# Nanobody contacts with the receiver domain of a Flavobacteriaceae response regulator

Nonpolar helical side chains bordered by charges of both signs pose a chemical problem: a binder has to cover the greasy surface without leaving nearby charges buried and unpaired. Here the surface belongs to the receiver domain of a two-component response regulator from Flavobacteriaceae, and the binder is a nanobody. All structures are modeled, not measured, so every effect on binding is a prediction.

Target: MKMIQILIIEDDDVTNFITETKLNEIGLHHIAIVTNGQMGIDYLKGNDCPDLILLDINMPILDGWEFLAAKKRLGLCPNIPIIITTSSGRPEDRFKATTFKDIYEYLEKPVNFDVLQRLLLNLEKKKLEC

Starting nanobody: QVQLVESGGGLVQAGGSLRLSCAASGFTSDDYYVAWYRQAPGKEREWVAAISTSGGYTKYADSVKGRFTISRDNAKNTVYLQMNSLKPEDTAVYYCYVVADKKYWGQGTQVTVSA

Modelled complex:
């Protein structure tokens, strides 16, 4: 069992349940869930950096774009891969994601779990090689 | 066409029990997650419980833990919500919610808990 630490930033309870369930099914159990961008920033300030961030864009209080901007401005956990998840299919949102260097992948909801699993296994493999 | 049909709502005295059913049909995928939501008058719709496709994983809102049990019978494509020790604050319209290829809502069933 690998010790990948995952931070999920997502306000929807059912989405969080599905994501956590799918991660547990492939042996990934070190998961923290926060429900808005400000709690995400607070987590990064108060804890060791995760190995991966799963970030929903559309959230109350501090949205995913505001989270990314604040993380960059504050220099928190640089070079940690971020997978964006979103209900938006707008091309301008996908383009906006390319302006942040930490974005590893952009996934529209409902997330194709075969794609997500493949991405996560690649990241786990890279961690072992370090 | 996907269809979600809730049943089992009604009027019950506080401390009583009800079992809600959500019969699901028409999905092209056999990998789907089911949740129950509820909406009391004048309030936002809130999540109550969720169950994984296999039934191996369940999760509950804090307000219902220990009183409500979600279960599923995949042979019947039906999900149940057993509601015990009901309280007047449980009064709401209860909705079945399915996440598969898309997100689907049922029509809702009324649960009324009298003092």
């Amino acid at each position: 069992m690998k010790m990948i630490q995952i931070l999920i930033i997502e306000d929807d309870d059912v989405t969080n349940f599905i994501t956590e369930t799918k991660l547990n099914e492939i042996g990934l159990h070190h998961i923290a869930i926060v429900t808005n961008g400000q709690m995400g920033i607070d987590y990064l300030k108060g804890n060791d950096c995760p190995d991966l961030i799963l970030l929903d864009i559309n959230m109350p209080i501090l949205d995913g774009w505001e989270f990314l901007a604040a993380k960059k401005r504050l220099g928190l956990c640089p070079n940690i891969p971020i997978i964006i998840t979103t209900s938006s299919g707008r091309p301008e949102d996908r383009f906006k994601a390319t302006t942040f260097k930490d974005i590893y992948e952009y996934l529209e909801k409902p997330v194709n779990f075969d794609v997500l699993q493949r991405l996560l296994l690649n990241l786990e493999k890279k961690k072992l090689e370090c | 066409q996907v269809q979600l049909v809730e049943s089992g709502g009604g009027l019950v005295q506080a401390g009583g029990s009800l079992r809600l059913s959500c019969a699901a049909s028409g999905f092209t995928s056999d990998d789907y997650y089911v949740a129950w939501y509820r909406q009391a008058p004048g309030k936002e719709r809130e999540w109550v419980a969720a169950i994984s496709t296999s039934g191996g994983y369940t999760k509950y809102a804090d307000s219902v833990k220990g009183r409500f049990t979600i279960s599923r019978d995949n042979a019947k494509n039906t999900v149940y919500l057993q509601m015990n020790s009901l309280k007047p604050e449980d009064t709401a319209v209860y909705y079945c919610y399915v996440v598969a290829d898309k997100k689907y809502w049922g029509q809702g069933t009324q649960v009324t808990v009298s003092a």

Numbering is sequential along each chain, without an antibody scheme. At the start, the nanobody's Tyr33, Ala50, Ser52, Tyr57 and Lys59 surround target Phe17. Its Tyr37, Trp47 and Tyr97 meet target Val14, Val99 meets target Ile18, and Asp31 pairs with target Lys22. All swaps are in the nanobody, and each variant is compared with the parent, the best design so far.

## The Phe17 helix and the Lys109–Pro110 loop

The first variant is Lys59Ile + Lys103Tyr. In CDR2, Lys59 lies against target Phe17 and forms a salt bridge with Glu20, while Lys103 in CDR3 has no steady partner. The pair is predicted to improve binding greatly and becomes the parent. Ile59 keeps the Phe17 contact without the bridge, and Tyr103 rests on target Lys109 and Pro110. Binder Trp47 gains a hydrogen bond to target Asp13, while Ser52 and Tyr97 lose their packing. Added nonpolar contact plausibly outweighs these losses.

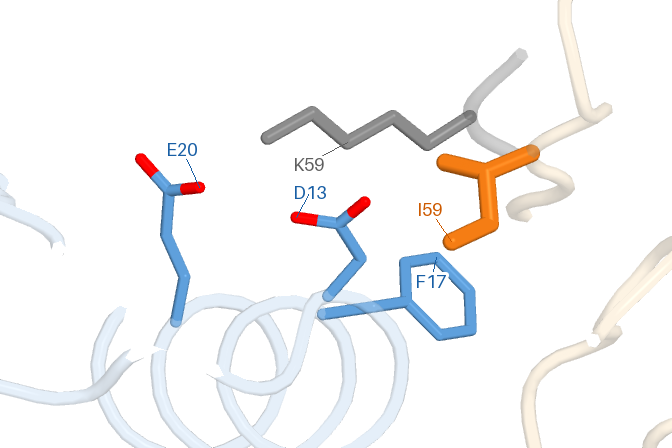
Lys59Ile near target Asp13, Phe17 and Glu20, with the old side chain gray, the new one orange and target residues blue. Dashes in these pictures mark polar contacts in a single prediction; a bond that most other predictions lack is treated as absent in the text.

In Tyr33Phe + Tyr57Arg + Ala100Lys, the CDR1 residue Tyr33 starts out covering target Phe17, Ile18, Thr21 and Lys22. Tyr57 meets Phe17 and Thr21, and Ala100 grazes Pro110. This variant ranks better, and all three swaps carry forward. Phe33 and Lys100 repeat their predecessors' contacts. Arg57 keeps the packing and adds a salt bridge to target Glu20 and a hydrogen bond to Thr21, making it the likeliest contributor, though it is not tested alone.

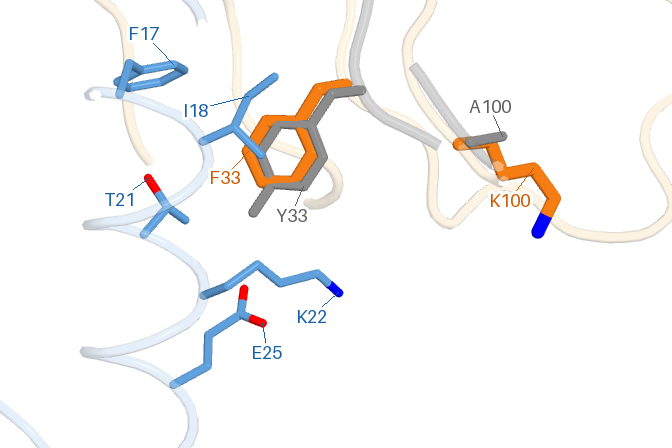
Tyr33Phe and Ala100Lys with target Phe17, Ile18, Thr21, Lys22 and Glu25.

Ser29Asp + Ile59Lys + Tyr103Glu alters a CDR1 serine with no steady contact, the isoleucine on target Phe17 and the tyrosine on Lys109 and Pro110. Predicted binding is far worse. Lys59 still meets Phe17 but does not recover its bridge, and neither Asp29 nor Glu103 finds a partner. Binder Asp31 pairs with target Lys22, while Trp47 loses its hydrogen bond. Giving up the loop contact probably costs most.

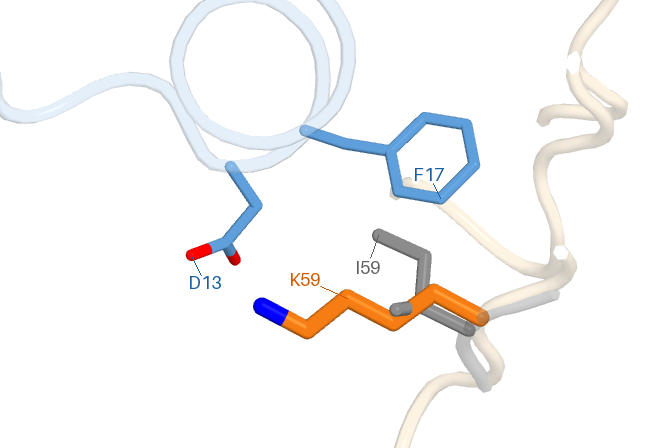
Ile59Lys beside target Asp13 and Phe17.

Arg57Ser + Tyr103Arg replaces the arginine paired with target Glu20 and the tyrosine on the loop. A large reduction in affinity is expected. The nanobody adopts a different pose, with Ser57 brushing target Val14, Arg103 bridging to Glu20 and Tyr37 leaving Val14. The relocated salt bridge apparently cannot replace both original sets of contacts.

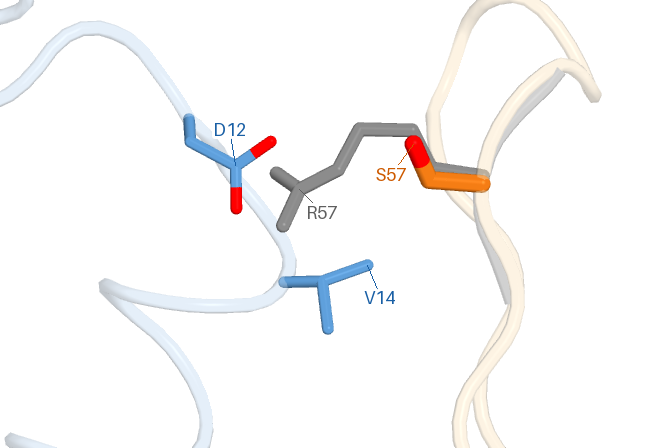
Arg57Ser near target Asp12 and Val14, with the parent laid onto the new pose.

## CDR2 residue 52 and the CDR3 edge

Ser52Asn + Ile59Lys changes a serine that skims target Phe17 and Thr21, along with the isoleucine on Phe17. The variant ranks about level with the parent, which stays. Both new residues lie against Phe17, and Trp47 again loses its bond to target Asp13. Lysine's carbon chain may substitute for isoleucine, or Asn52 may offset a loss.

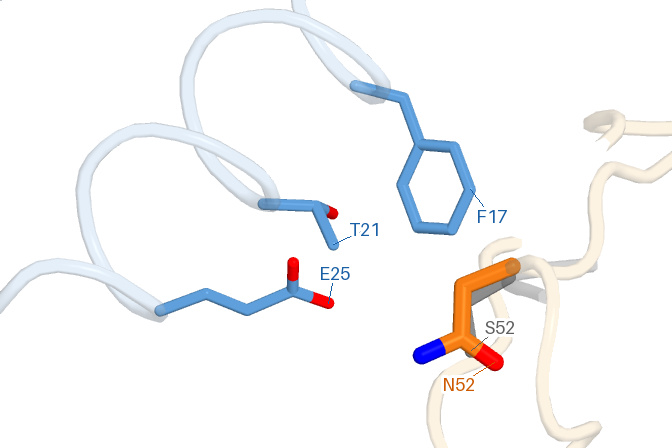
Ser52Asn with target Phe17, Thr21 and Glu25.

In Asp101Asn + Tyr103Lys, the outgoing aspartate only brushes target Pro110, whereas the tyrosine lies on both Lys109 and Pro110. This combination is predicted to bind far worse. No reliable pose emerges, so new contacts cannot be read. Losing the ring and making CDR3 more positive near target Lys109 could both contribute.

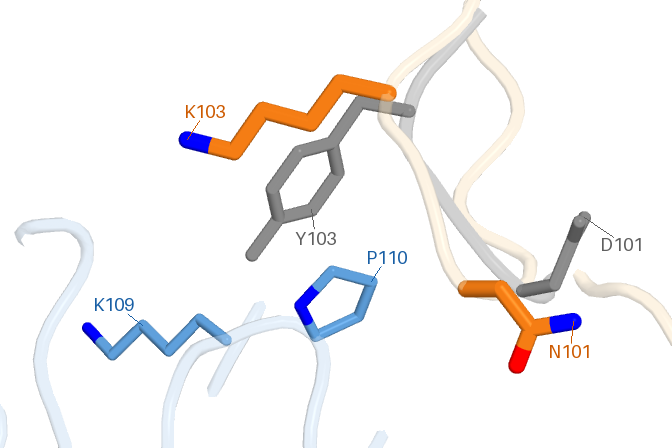
Tyr103Lys and Asp101Asn near target Lys109 and Pro110, with the variant laid onto the parent's pose.

Ser52Gly + Asp101Ser trims two marginal residues, one near target Phe17 and Thr21, the other near Pro110. The variant ranks worse. Gly52 still grazes Phe17 and Ser101 still grazes Pro110, so the contacts explain little. Glycine may loosen CDR2, or the aspartate's charge may matter.

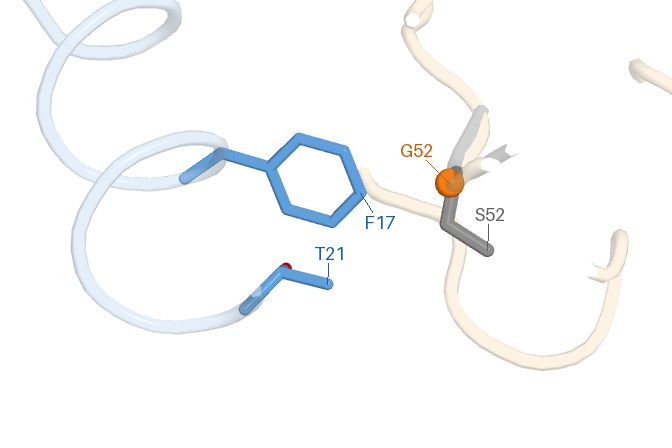
Ser52Gly beside target Phe17 and Thr21.

## Around Phe17

Phe33Ile + Ile51Tyr replaces the ring spanning target Phe17, Ile18, Thr21 and Lys22, and a CDR2 residue that hardly reaches Phe17. The swaps are predicted to impair binding. Both new residues keep the same partners, but the surroundings shift. Ser52 settles on Phe17, and Lys100 and Tyr103 gain backbone-mediated hydrogen bonds with target Lys22 and Val111, respectively. Meanwhile Tyr37 leaves Val14, Trp47 loses its Asp13 bond and Arg57 loses its packing on Thr21. A branched side chain may seat the helix less well than a flat ring.

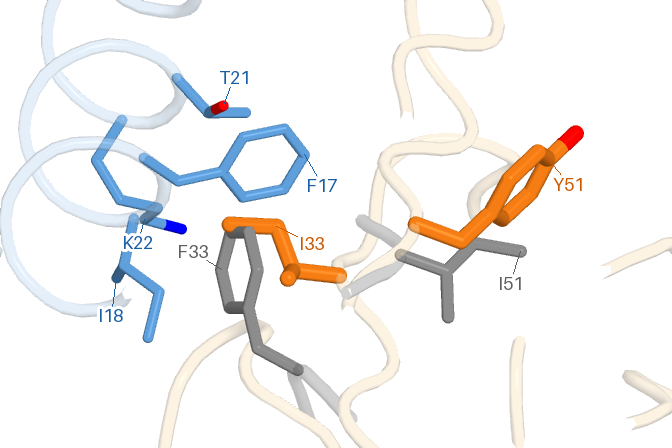
Phe33Ile and Ile51Tyr with target Phe17, Ile18, Thr21 and Lys22.

Ile51Thr + Ile59Leu + Tyr103Asn changes the faint and the firm isoleucine contacts with target Phe17, plus the tyrosine on the loop. Affinity is expected to fall. Thr51 stays marginal and Leu59 reaches target Asp13 as well as Phe17, but Asn103 merely brushes Pro110. The small amide probably covers too little of the loop.

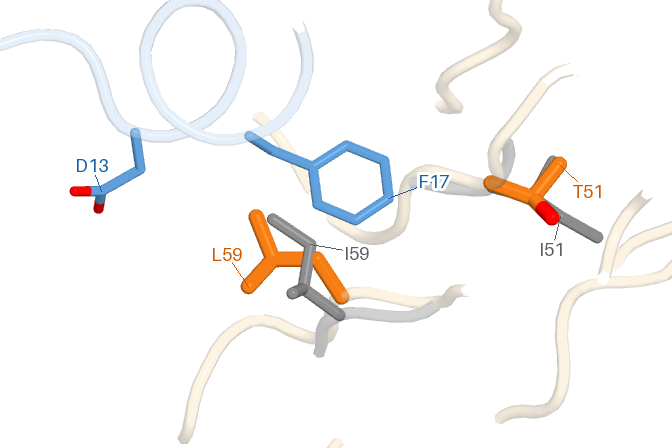
Ile59Leu and Ile51Thr near target Asp13 and Phe17.

## The Glu20 flank

Arg57Asp + Asp101Lys reverses two charges: the arginine engaging target Phe17, Glu20 and Thr21, and the aspartate skirting Pro110. The result ranks far worse. Asp57 retains only Phe17, and Lys101 remains marginal. An acid near target Glu20 likely turns attraction into repulsion.

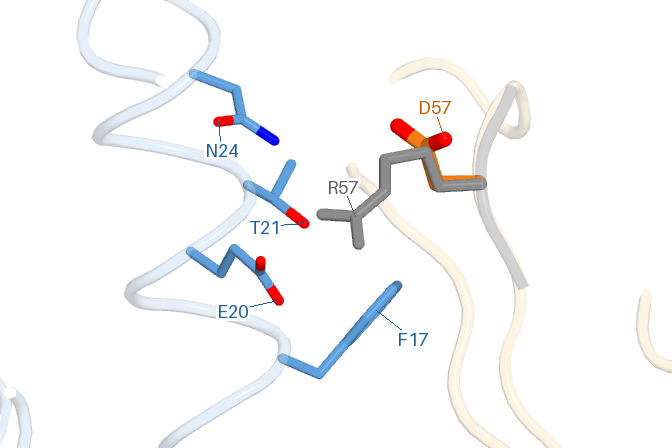
Arg57Asp with target Phe17, Glu20, Thr21 and Asn24.

Arg57Met + Val99Met exchanges that same arginine and the CDR3 valine resting on target Ile18 and Pro110. Together they are predicted to impair binding severely. The complex cannot be modeled with confidence. Methionine cannot form a salt bridge at position 57 and may crowd position 99, but the two effects are not separable.

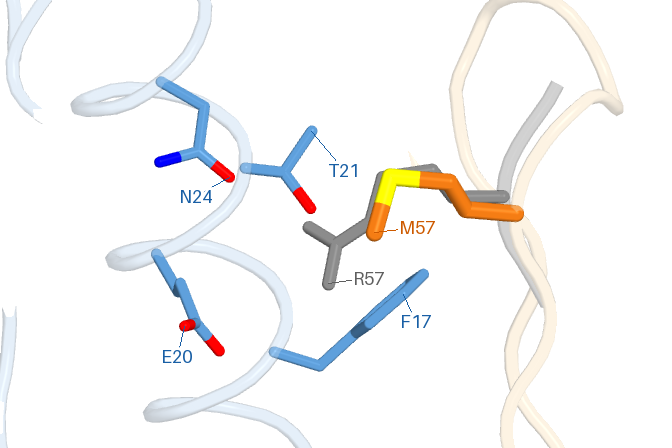
Arg57Met with target Phe17, Glu20, Thr21 and Asn24.

Ile51Val + Arg57Tyr + Tyr103Trp alters the slight contact with target Phe17, the partner of Glu20 and the ring on the loop. This variant is predicted to bind much worse and yields no dependable pose. Tyrosine at 57 is compatible with the starting complex, so the lost bridge may be only part of the cause. Tryptophan's bulk could be another.

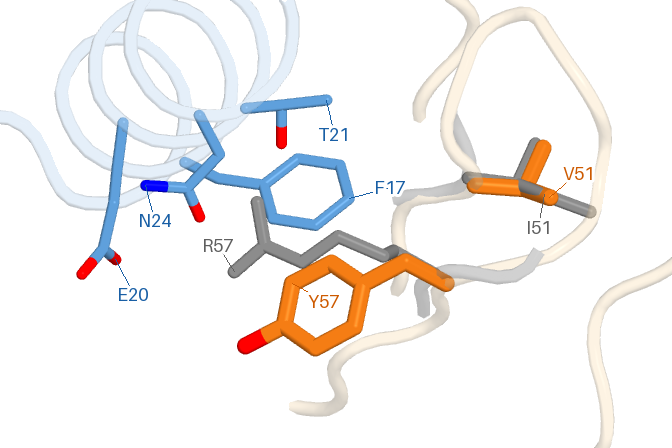
Arg57Tyr and Ile51Val near target Phe17, Glu20, Thr21 and Asn24, with the variant laid onto the parent's pose.

## The Lys22–Glu25 rim and the loop

Ser29Asp + Thr53Ser involves a serine without a steady partner and a CDR2 threonine grazing target Glu25. The pair is expected to enhance affinity and becomes the parent. Neither new residue makes steady contact, but binder Asp31 regains its salt bridge with target Lys22. That bridge also appears in the earlier Ser29Asp variant, suggesting that Asp29 influences CDR1 indirectly, although Ser53 may share the credit.

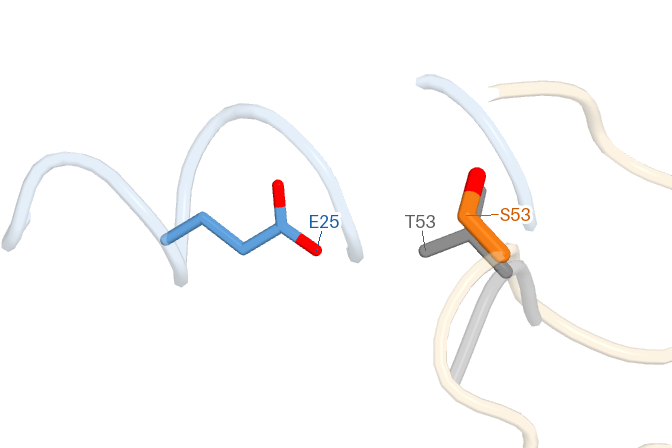
Thr53Ser near target Glu25.

Ile59Leu + Tyr103His revisits the isoleucine on target Phe17 and the tyrosine on Lys109 and Pro110. It ranks worse than the new parent. Leu59 preserves the Phe17 contact, whereas His103 holds Pro110 alone. The smaller ring seems unable to span both loop residues.

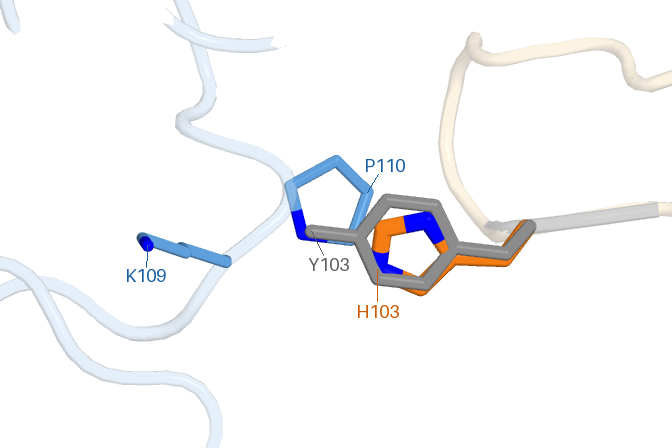
Tyr103His beside target Lys109 and Pro110.

## The helical face

Arg57Asn + Ile59Val shortens two residues on target Phe17, of which the arginine also meets Thr21 and pairs with Glu20. Weaker binding is predicted. Both replacements still touch Phe17, but Asn57 reaches neither of the other partners, a plausible source of the decline.

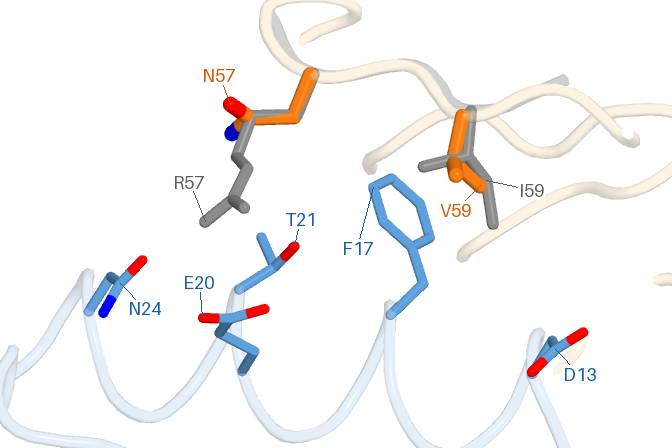
Arg57Asn and Ile59Val with target Asp13, Phe17, Glu20, Thr21 and Asn24.

Phe33Ile + Arg57Thr removes the ring across the target helix and the arginine linking Phe17, Glu20 and Thr21. Affinity is expected to drop sharply. Ile33 keeps the ring's partners, while Thr57 keeps only Phe17. Binder Asp31 leaves target Lys22 and approaches the like-charged Glu25. Ile59 gains target Val14 and Lys100 a backbone hydrogen bond with Lys22, but Tyr37 loses Val14 and Trp47 its Asp13 bond. These last two losses occur in both Ile33 variants, hinting that isoleucine shifts the fit.

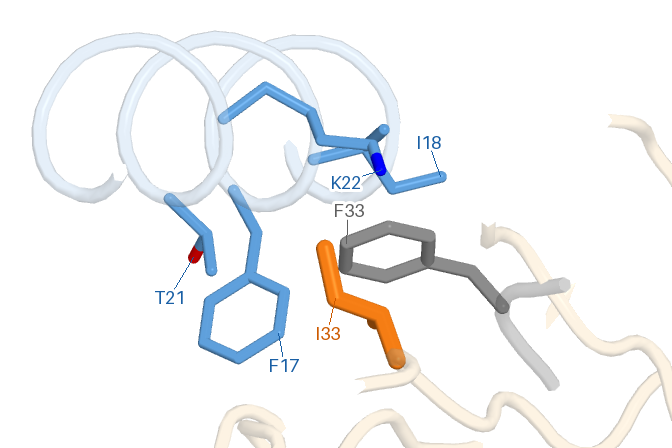
Phe33Ile with target Phe17, Ile18, Thr21 and Lys22.

Ala50Met + Ser52His enlarges the alanine against target Phe17 and the serine skimming Phe17 and Thr21. The variant ranks far worse. Yet Met50 reaches target Asp13, Val14 and Phe17, His52 hydrogen-bonds to Glu25, and binder Tyr97 regains Val14. These gains do not explain the result, though the added bulk may crowd Phe17.

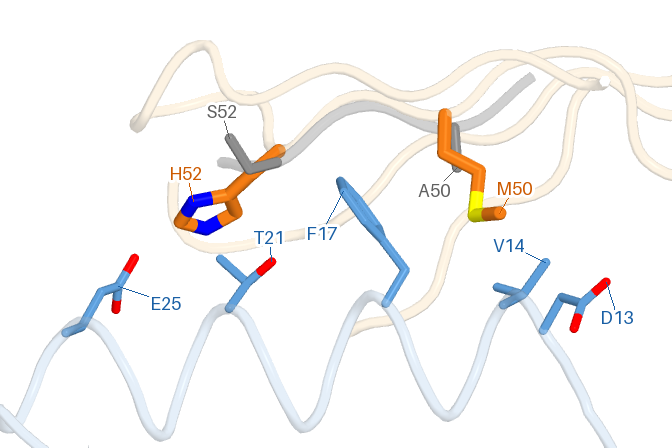
Ala50Met and Ser52His with target Asp13, Val14, Phe17, Thr21 and Glu25.

## What the target asks of a binder

The best design overall carries Ser29Asp + Tyr33Phe + Thr53Ser + Tyr57Arg + Lys59Ile + Ala100Lys + Lys103Tyr. It is predicted to bind far better than the starting nanobody, with a confidently modeled interface.

Final nanobody: QVQLVESGGGLVQAGGSLRLSCAASGFTDDDYFVAWYRQAPGKEREWVAAISSSGGRTIYADSVKGRFTISRDNAKNTVYLQMNSLKPEDTAVYYCYVVKDKYYWGQGTQVTVSA

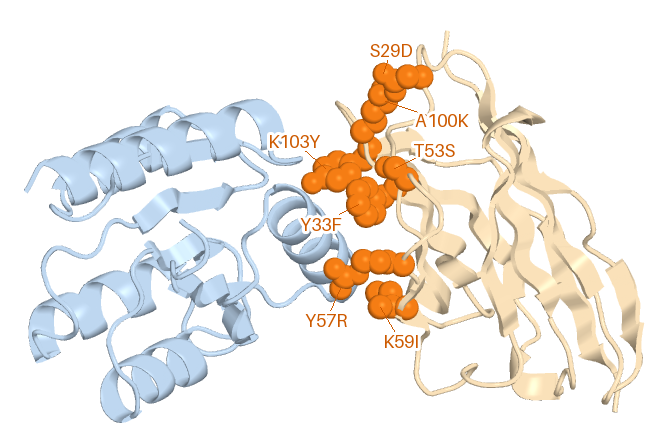
The final complex, with the target pale blue, the nanobody pale orange and side chains that differ from the start shown as orange spheres.

The predictions favor nonpolar coverage of target Val14, Phe17 and Ile18. On the binder, this means an aromatic ring at 33, a small residue at 50, and a carbon-rich side chain such as isoleucine at 59. Val99 covers target Ile18, while framework Tyr37 and Trp47 cover Val14, with Trp47 also hydrogen-bonding to Asp13.

Around that patch, the models prefer arginine at 57, long enough to lie along target Phe17 and Thr21 while pairing with Glu20. They also favor an acid at 31 facing target Lys22, and tyrosine at 103 across Lys109 and Pro110.

Every variant that gives up Arg57 or Tyr103 ranks worse, although each carries other swaps too. On the same combined evidence, the predictions argue against short or acidic residues at 57, charged or smaller ones at 103, isoleucine at 33, and added bulk at 50 and 52 together, even when that bulk brings new contacts.